# Fitting a minibinder to the phage PhiH1 repressor

A tryptophan sits on a strand of the phage PhiH1 repressor protein from Halobacterium, offering a broad aromatic face. The same site holds a helical valine and leucine, along with several charged side chains. Here a 64-residue minibinder is varied against that surface. All structures and outcomes are computed, and none has been tested experimentally.

Target sequence: MVRKQAAWMRALDERILEHLHEAGESNPVLMEDNPQFDEMGVSRGQIRERCIQLADAGLIATTGKNWFDVTTWGQQYLDGEIDARHQPRPRPGRVL

Starting binder: MNFLVRLIFRYVRRHARSPSRRRKLYRIVRRLVRRLERRGEGGSGESYRRIFRLIVKLIEDEND

Predicted starting complex, target first:
């Protein structure tokens, strides 16, 4: 399966999408504790920052403070059914 | 119900700061326990204690 990754996306973004698809609604605290993310050496803060970018791109959605779930769009991205390069580039943090 | 699971639910009830947070945390506890038991780890107190530590960490993170 080949995903059409956008230039702004990072490897961590792919791991977050996969985790949400497999585990369901989740939180950066839960991801930080997951061995897959632990092996990458990422903090919950770094995971949260990427979650915000993925949410701005519409690939995930917030479901509460620090809670996220994958959208239908994000599921289609993981399956190679869409091209993330044709989505609006996410805003950098909240400084726009 | 496993004794450790009862302790986790009690902790959530006592420390969740709103009914909506409590309901979400109950759902998360149930999901984590169900997955642990599906994987055949339900005989391990350590697996339940790991869930407990994670729930404590979640509550502490929300309070920050």
């Amino acid at each position: 399966m080949v995903r059409k990754q956008a230039a702004w996306m990072r490897a961590l973004d792919e791991r977050i999408l996969e985790h949400l698809h497999e585990a369901g609604e989740s939180n950066p605290v839960l991801m930080e504790d997951n061995p897959q993310f632990d092996e990458m050496g990422v903090s919950r803060g770094q995971i949260r920052e990427r979650c915000i970018q993925l949410a701005d791109a519409g690939l995930i959605a917030t479901t509460g403070k620090n809670w996220f779930d994958v959208t239908t769009w994000g599921q289609q991205y993981l399956d190679g059914e869409i091209d993330a390069r044709h989505q609006p580039r996410p805003r950098p943090g909240r400084v726009l | 119900m496993n004794f450790l699971v009862r302790l986790i639910f009690r902790y959530v009830r006592r420390h969740a700061r709103s009914p909506s947070r409590r309901r979400k945390l109950y759902r998360i506890v149930r999901r984590l326990v169900r997955r642990l038991e599906r994987r055949g780890e339900g005989g391990s107190g350590e697996s339940y204690r790991r869930i407990f530590r994670l729930i404590v960490k979640l509550i502490e993170d929300e309070n920050d």

Two binder helices meet the site. Helix 2 runs past the target's A23, E25 and the tryptophan, W67, while helix 3 covers target V29, L30 and D33 and also reaches W67. Each candidate is made from the best design so far, the incumbent, and compared with it.

## The end of helix 3 and the tail

What does D61L, late in helix 3, do? It scores below the starting design. The aspartate lies against target V29, forms a salt bridge with R44 and hydrogen-bonds to N66. Leucine can make neither polar interaction, but its actual contacts are unclear because the candidate cannot be placed reliably.

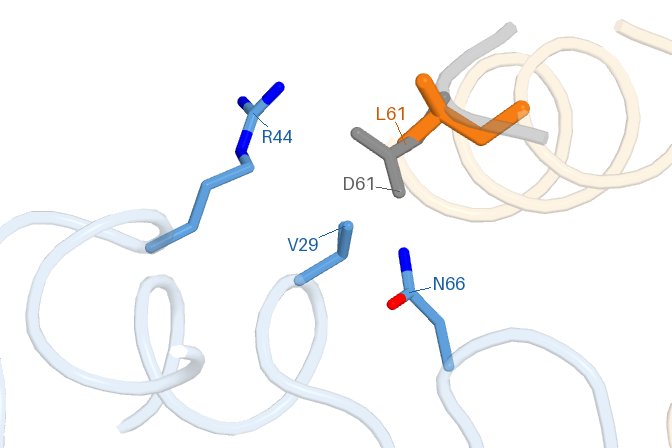
D61L, with the old side chain in gray, the new one in orange and target V29, R44 and N66 in blue. Throughout, dashed lines are the polar contacts of just the one model drawn; some don't hold up in repeat predictions, and the text doesn't count them.

How does D61A compare? It scores about level with the starting design. Alanine only grazes target V29 and R44, so the aspartate's polar bonds appear dispensable. Leucine's trouble may therefore be its bulk. The binder keeps D61.

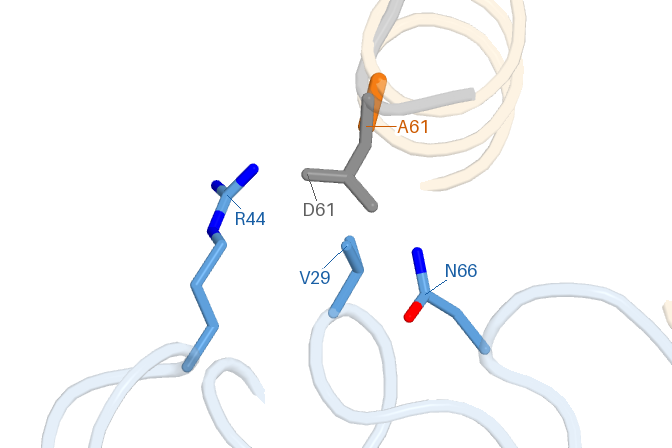
D61A beside target V29, R44 and N66.

What about D64Q, at the binder's last residue? This candidate outperforms the start in silico and becomes the incumbent. The aspartate has no lasting target contact, whereas the glutamine's backbone hydrogen-bonds to target K65. The side chain's role is probably indirect: removing a negative charge may help the acidic tail settle.

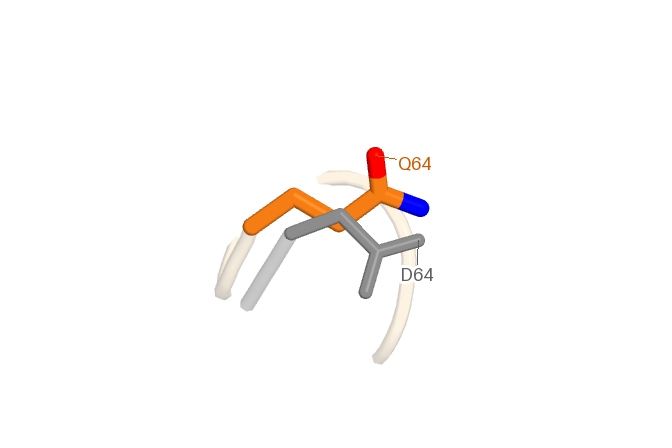
D64Q, with no target residue near enough to draw.

## Across the two helices

How does R31H fare in helix 2? It scores far below the incumbent. Arginine hydrogen-bonds to the backbone of target A23 and E25, and histidine may be too short to do the same. No dependable pose emerges to check this.

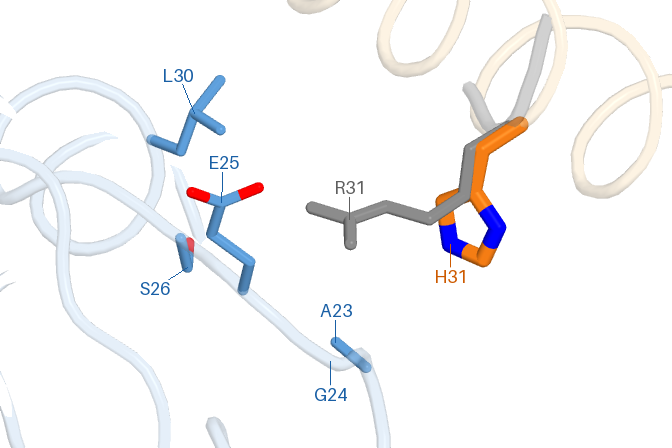
R31H, laid onto the earlier pose, with target A23, E25 and S26.

What happens with L58F in helix 3? The candidate underperforms badly in silico. Leucine nestles among target N27, V29 and W67. Phenylalanine is also hydrophobic, but its larger, rigid ring may crowd that space, and the binder's placement becomes uncertain.

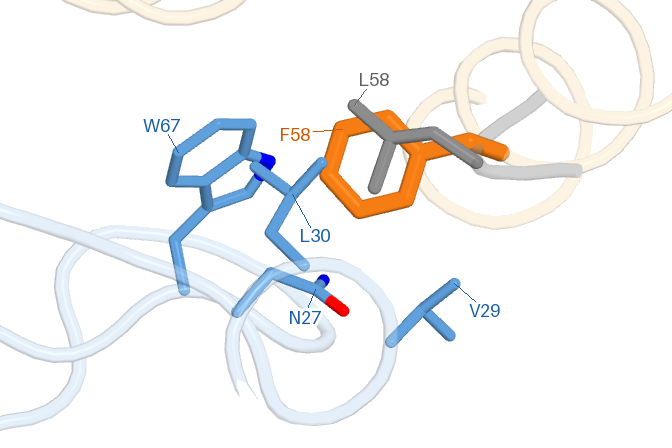
L58F among target N27, V29, L30 and W67.

And L32M/L54Y, one substitution in each helix? The pair scores far below the incumbent. Binder L32 only brushes target L30, while L54 rests against target V29, L30 and D33. A bulky tyrosine at the more engaged position is a plausible cause, but with two changes and no trustworthy pose, neither can be singled out.

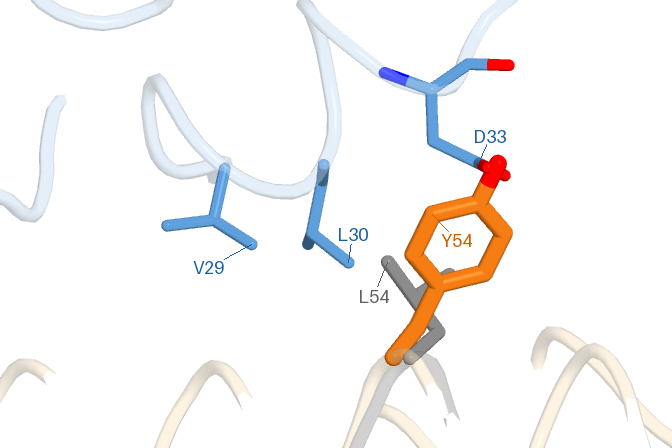
L54Y, overlaid on the earlier pose, with target V29, L30 and D33.

Where does L58N land? Far below the incumbent, with no settled pose. Asparagine is close to leucine in size, but it would put a polar amide against target V29 and W67. Burying an amide without hydrogen-bond partners is costly, which suggests that this position needs a nonpolar side chain.

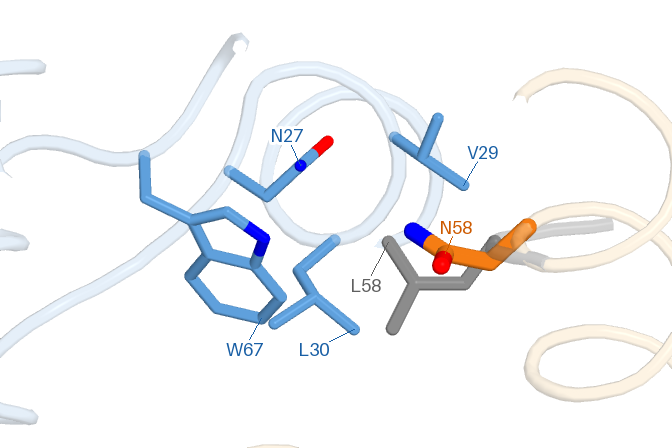
L58N on the earlier pose, amid target N27, V29, L30 and W67.

What comes of K24Q/R50Y, again spanning both helices? It underperforms heavily in silico. In the incumbent, K24 forms a salt bridge with target E25 and leans on W67, while binder R50 engages both the charge and the backbone of target D33. Neutral replacements rule out both bridges, though the unresolved pose leaves each substitution's share unknown.

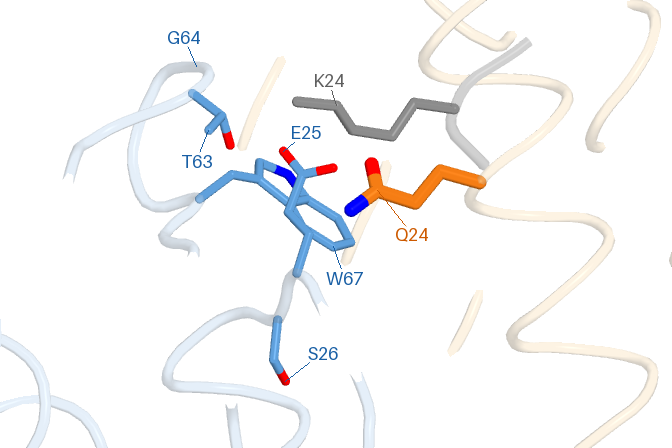
K24Q near target E25, T63 and W67.

How does helix 2 take K24D/R31F? This candidate scores far below the incumbent and cannot be positioned with confidence. Aspartate would face target E25 with a like charge, and phenylalanine cannot donate arginine's hydrogen bonds to the target backbone. Either could explain the drop.

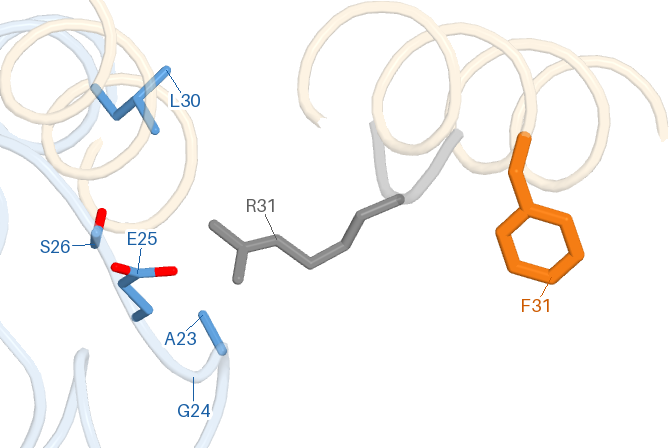
R31F, superimposed on the earlier pose, with target A23, E25 and S26.

What does K24R do? It scores above the incumbent and is carried forward. Arginine keeps lysine's salt bridge to target E25 and its contact with W67, and also hydrogen-bonds to the backbone of T63. Lysine makes that bond in the starting model but not after D64Q, so arginine's broader head may serve both polar partners more readily.

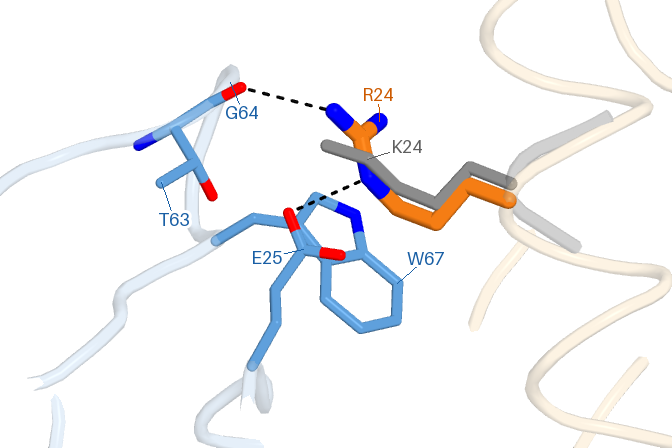
K24R with target E25, T63, G64 and W67.

What follows from L32F/R50G? The candidate underperforms by a wide margin in silico. Phenylalanine makes fuller contact with target L30 than leucine does, but glycine gives up the salt bridge to target D33 and has no steady contact of its own. Glycine may also loosen helix 3, although the two substitutions are not tested separately.

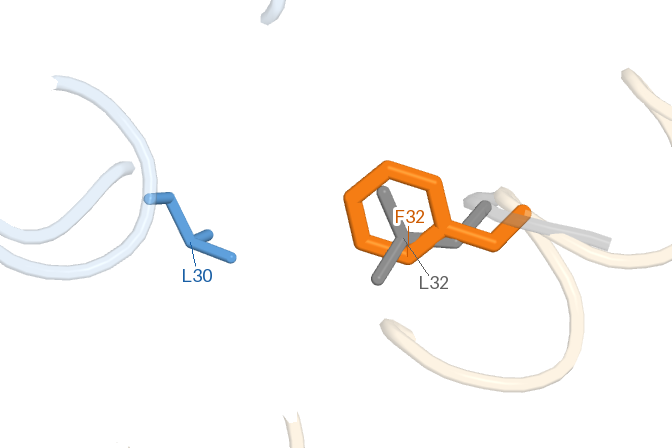
L32F next to target L30.

How does R24S/L58V turn out? It outperforms the incumbent in silico, and both substitutions stay. Valine retains leucine's contacts with target N27, V29, L30 and W67 using less bulk. Serine hydrogen-bonds to target E25, while binder R21, about a helical turn away, takes over the E25 salt bridge, the T63 backbone bond and the W67 contact.

Some contacts go: binder R27 loses its bridge to target E25, binder R31 its bond to that residue's backbone, and binder D61 its contact with target V29. The smaller side chains may allow a better overall fit, but neither earns the credit alone.

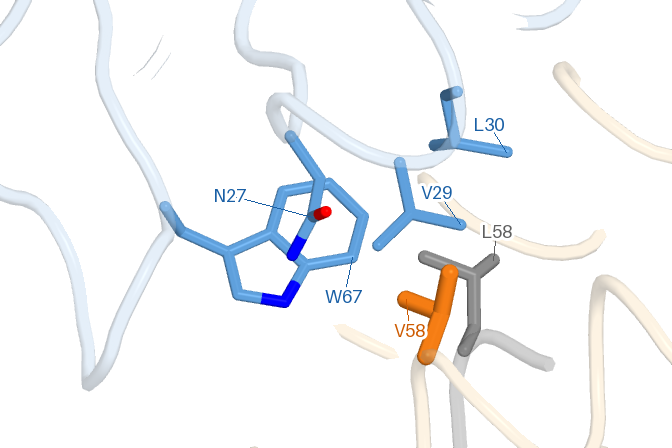
L58V among target N27, V29, L30 and W67.

## The connecting loop and the interface rim

Does E41L, in the loop between helices 2 and 3, make a difference? It scores far below the incumbent. Neither side chain holds a target contact, so local interactions do not explain this. Elsewhere, binder R21, R35 and V58 lose their respective contacts with target T63, P35 and N27, hinting that the loop influences how the helices sit.

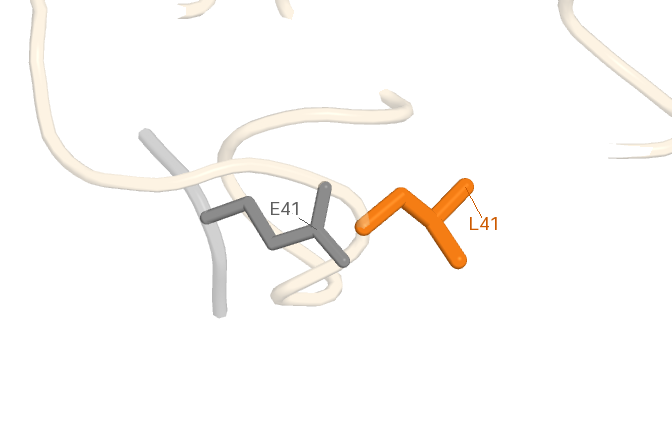
E41L, with the old binder laid onto the new pose and no target residue within drawing range.

What about R21L, early in helix 2? It roughly ties with the incumbent, which keeps R21. Leucine still lies against target W67 but forfeits the E25 bridge and T63 bond. Binder R27 now pairs with target E25 and binder S24 reaches W67, perhaps compensating. Binder R50's bridge to target D33 and R35's contact with target P35 also disappear, without an evident net cost.

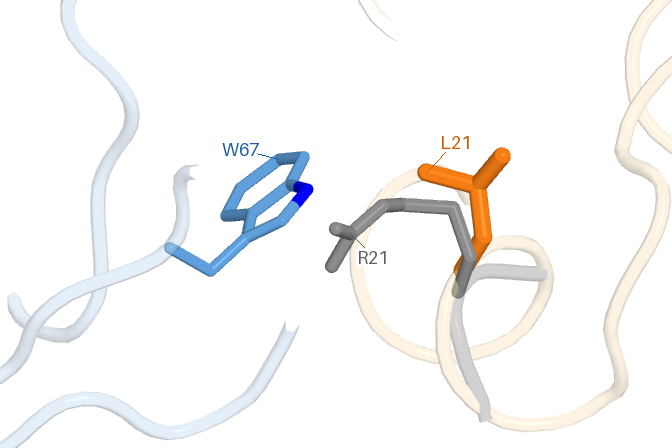
R21L beside target W67, with the old binder overlaid on the new pose.

How does E62L fare at the end of helix 3? It underperforms sharply in silico and yields no reliable pose. The glutamate rests against target W67, and hydrogen-bonds to it in the starting model. Leucine might seem a natural partner for an aromatic ring, but this spot may need a polar tip.

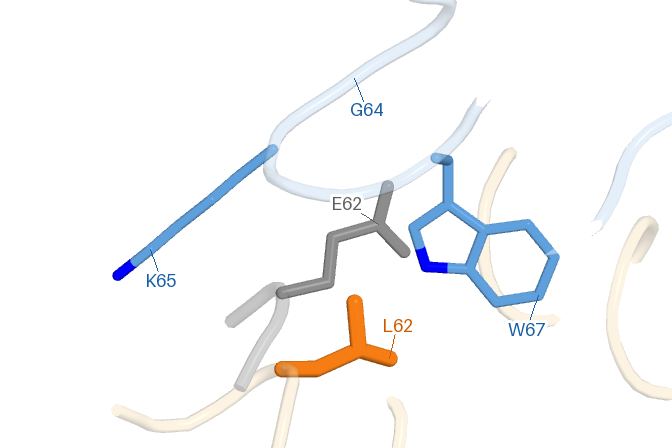
E62L near target G64, K65 and W67.

What does R35H/Q64L, in helix 2 and the tail, bring? The pair scores far below the incumbent. Arginine lies against target P35, whereas histidine bonds to the backbone of target E25 and meets S26 and L30. Leucine only skims target K65, losing the backbone bond. The pose shifts, giving binder R31 and L32 new contacts while R21 loses its hold on target E25, T63 and W67. The exchange appears unfavorable, whichever substitution drives it.

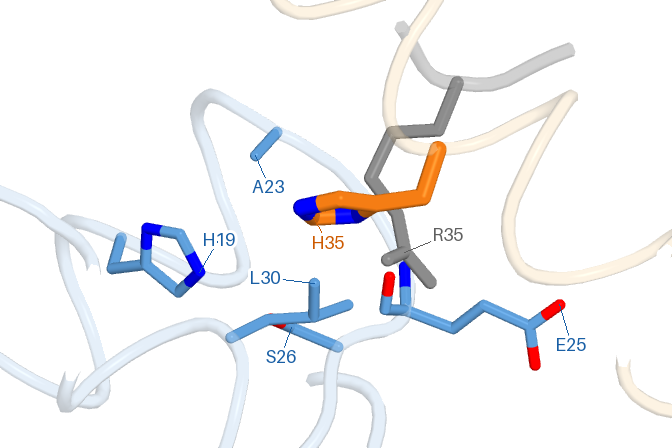
R35H with target E25, S26 and L30, the old binder laid onto the new pose.

And E62N? It scores far below the incumbent, with its placement uncertain. Asparagine is polar, but neutral and shorter than the glutamate that meets target W67. Together with E62L, this suggests that the position depends on glutamate's reach, its charge or both.

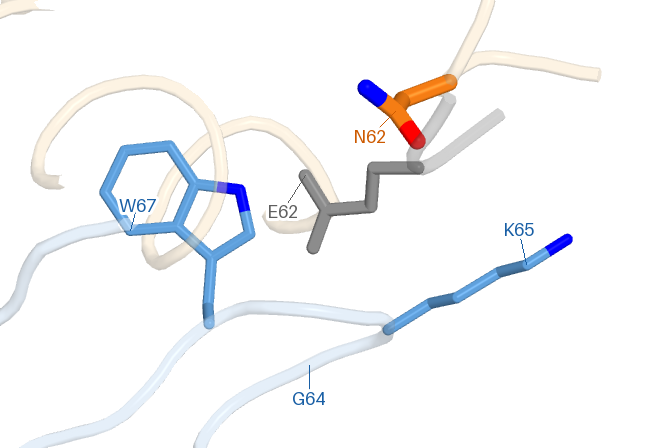
E62N on the earlier pose, beside target G64, K65 and W67.

## What the surface around W67 asks for

The best design is the R24S/L58V candidate, which differs from the start by K24S/L58V/D64Q. It scores far above the start, and its interface is predicted with confidence.

Final binder: MNFLVRLIFRYVRRHARSPSRRRSLYRIVRRLVRRLERRGEGGSGESYRRIFRLIVKVIEDENQ

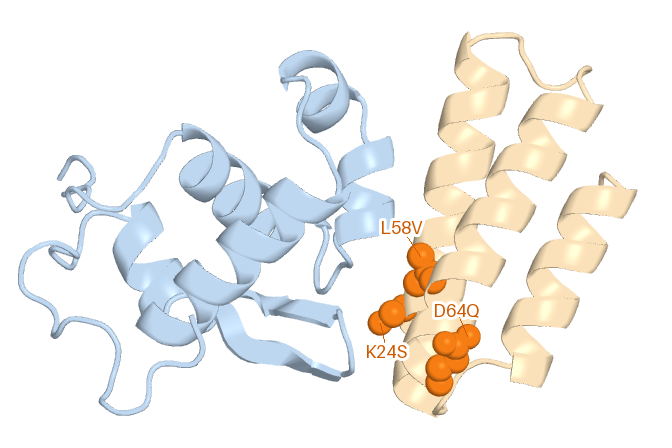
The final complex, with the target in pale blue, the binder in pale orange and the changed side chains as orange spheres.

The predictions favor a compact nonpolar center, with binder L25, I28, L54 and V58 covering target V29, L30 and W67. Position 58 suits valine or leucine, while phenylalanine and asparagine fare poorly.

Around that center, they favor a positive partner for target E25, which can come from binder position 21, 24 or 27. The best arrangement combines R21 with a small hydrogen-bonding S24. They also favor binder R31 beside target A23, E62 beside target W67, and Q64 with its backbone near target K65. Binder R35 and R50 are reasonable to keep, although they are only replaced in paired substitutions.

The modeled results argue against leucine at binder position 61, where aspartate or alanine will do, and against swapping E41 for leucine even though it makes no steady contact with the target.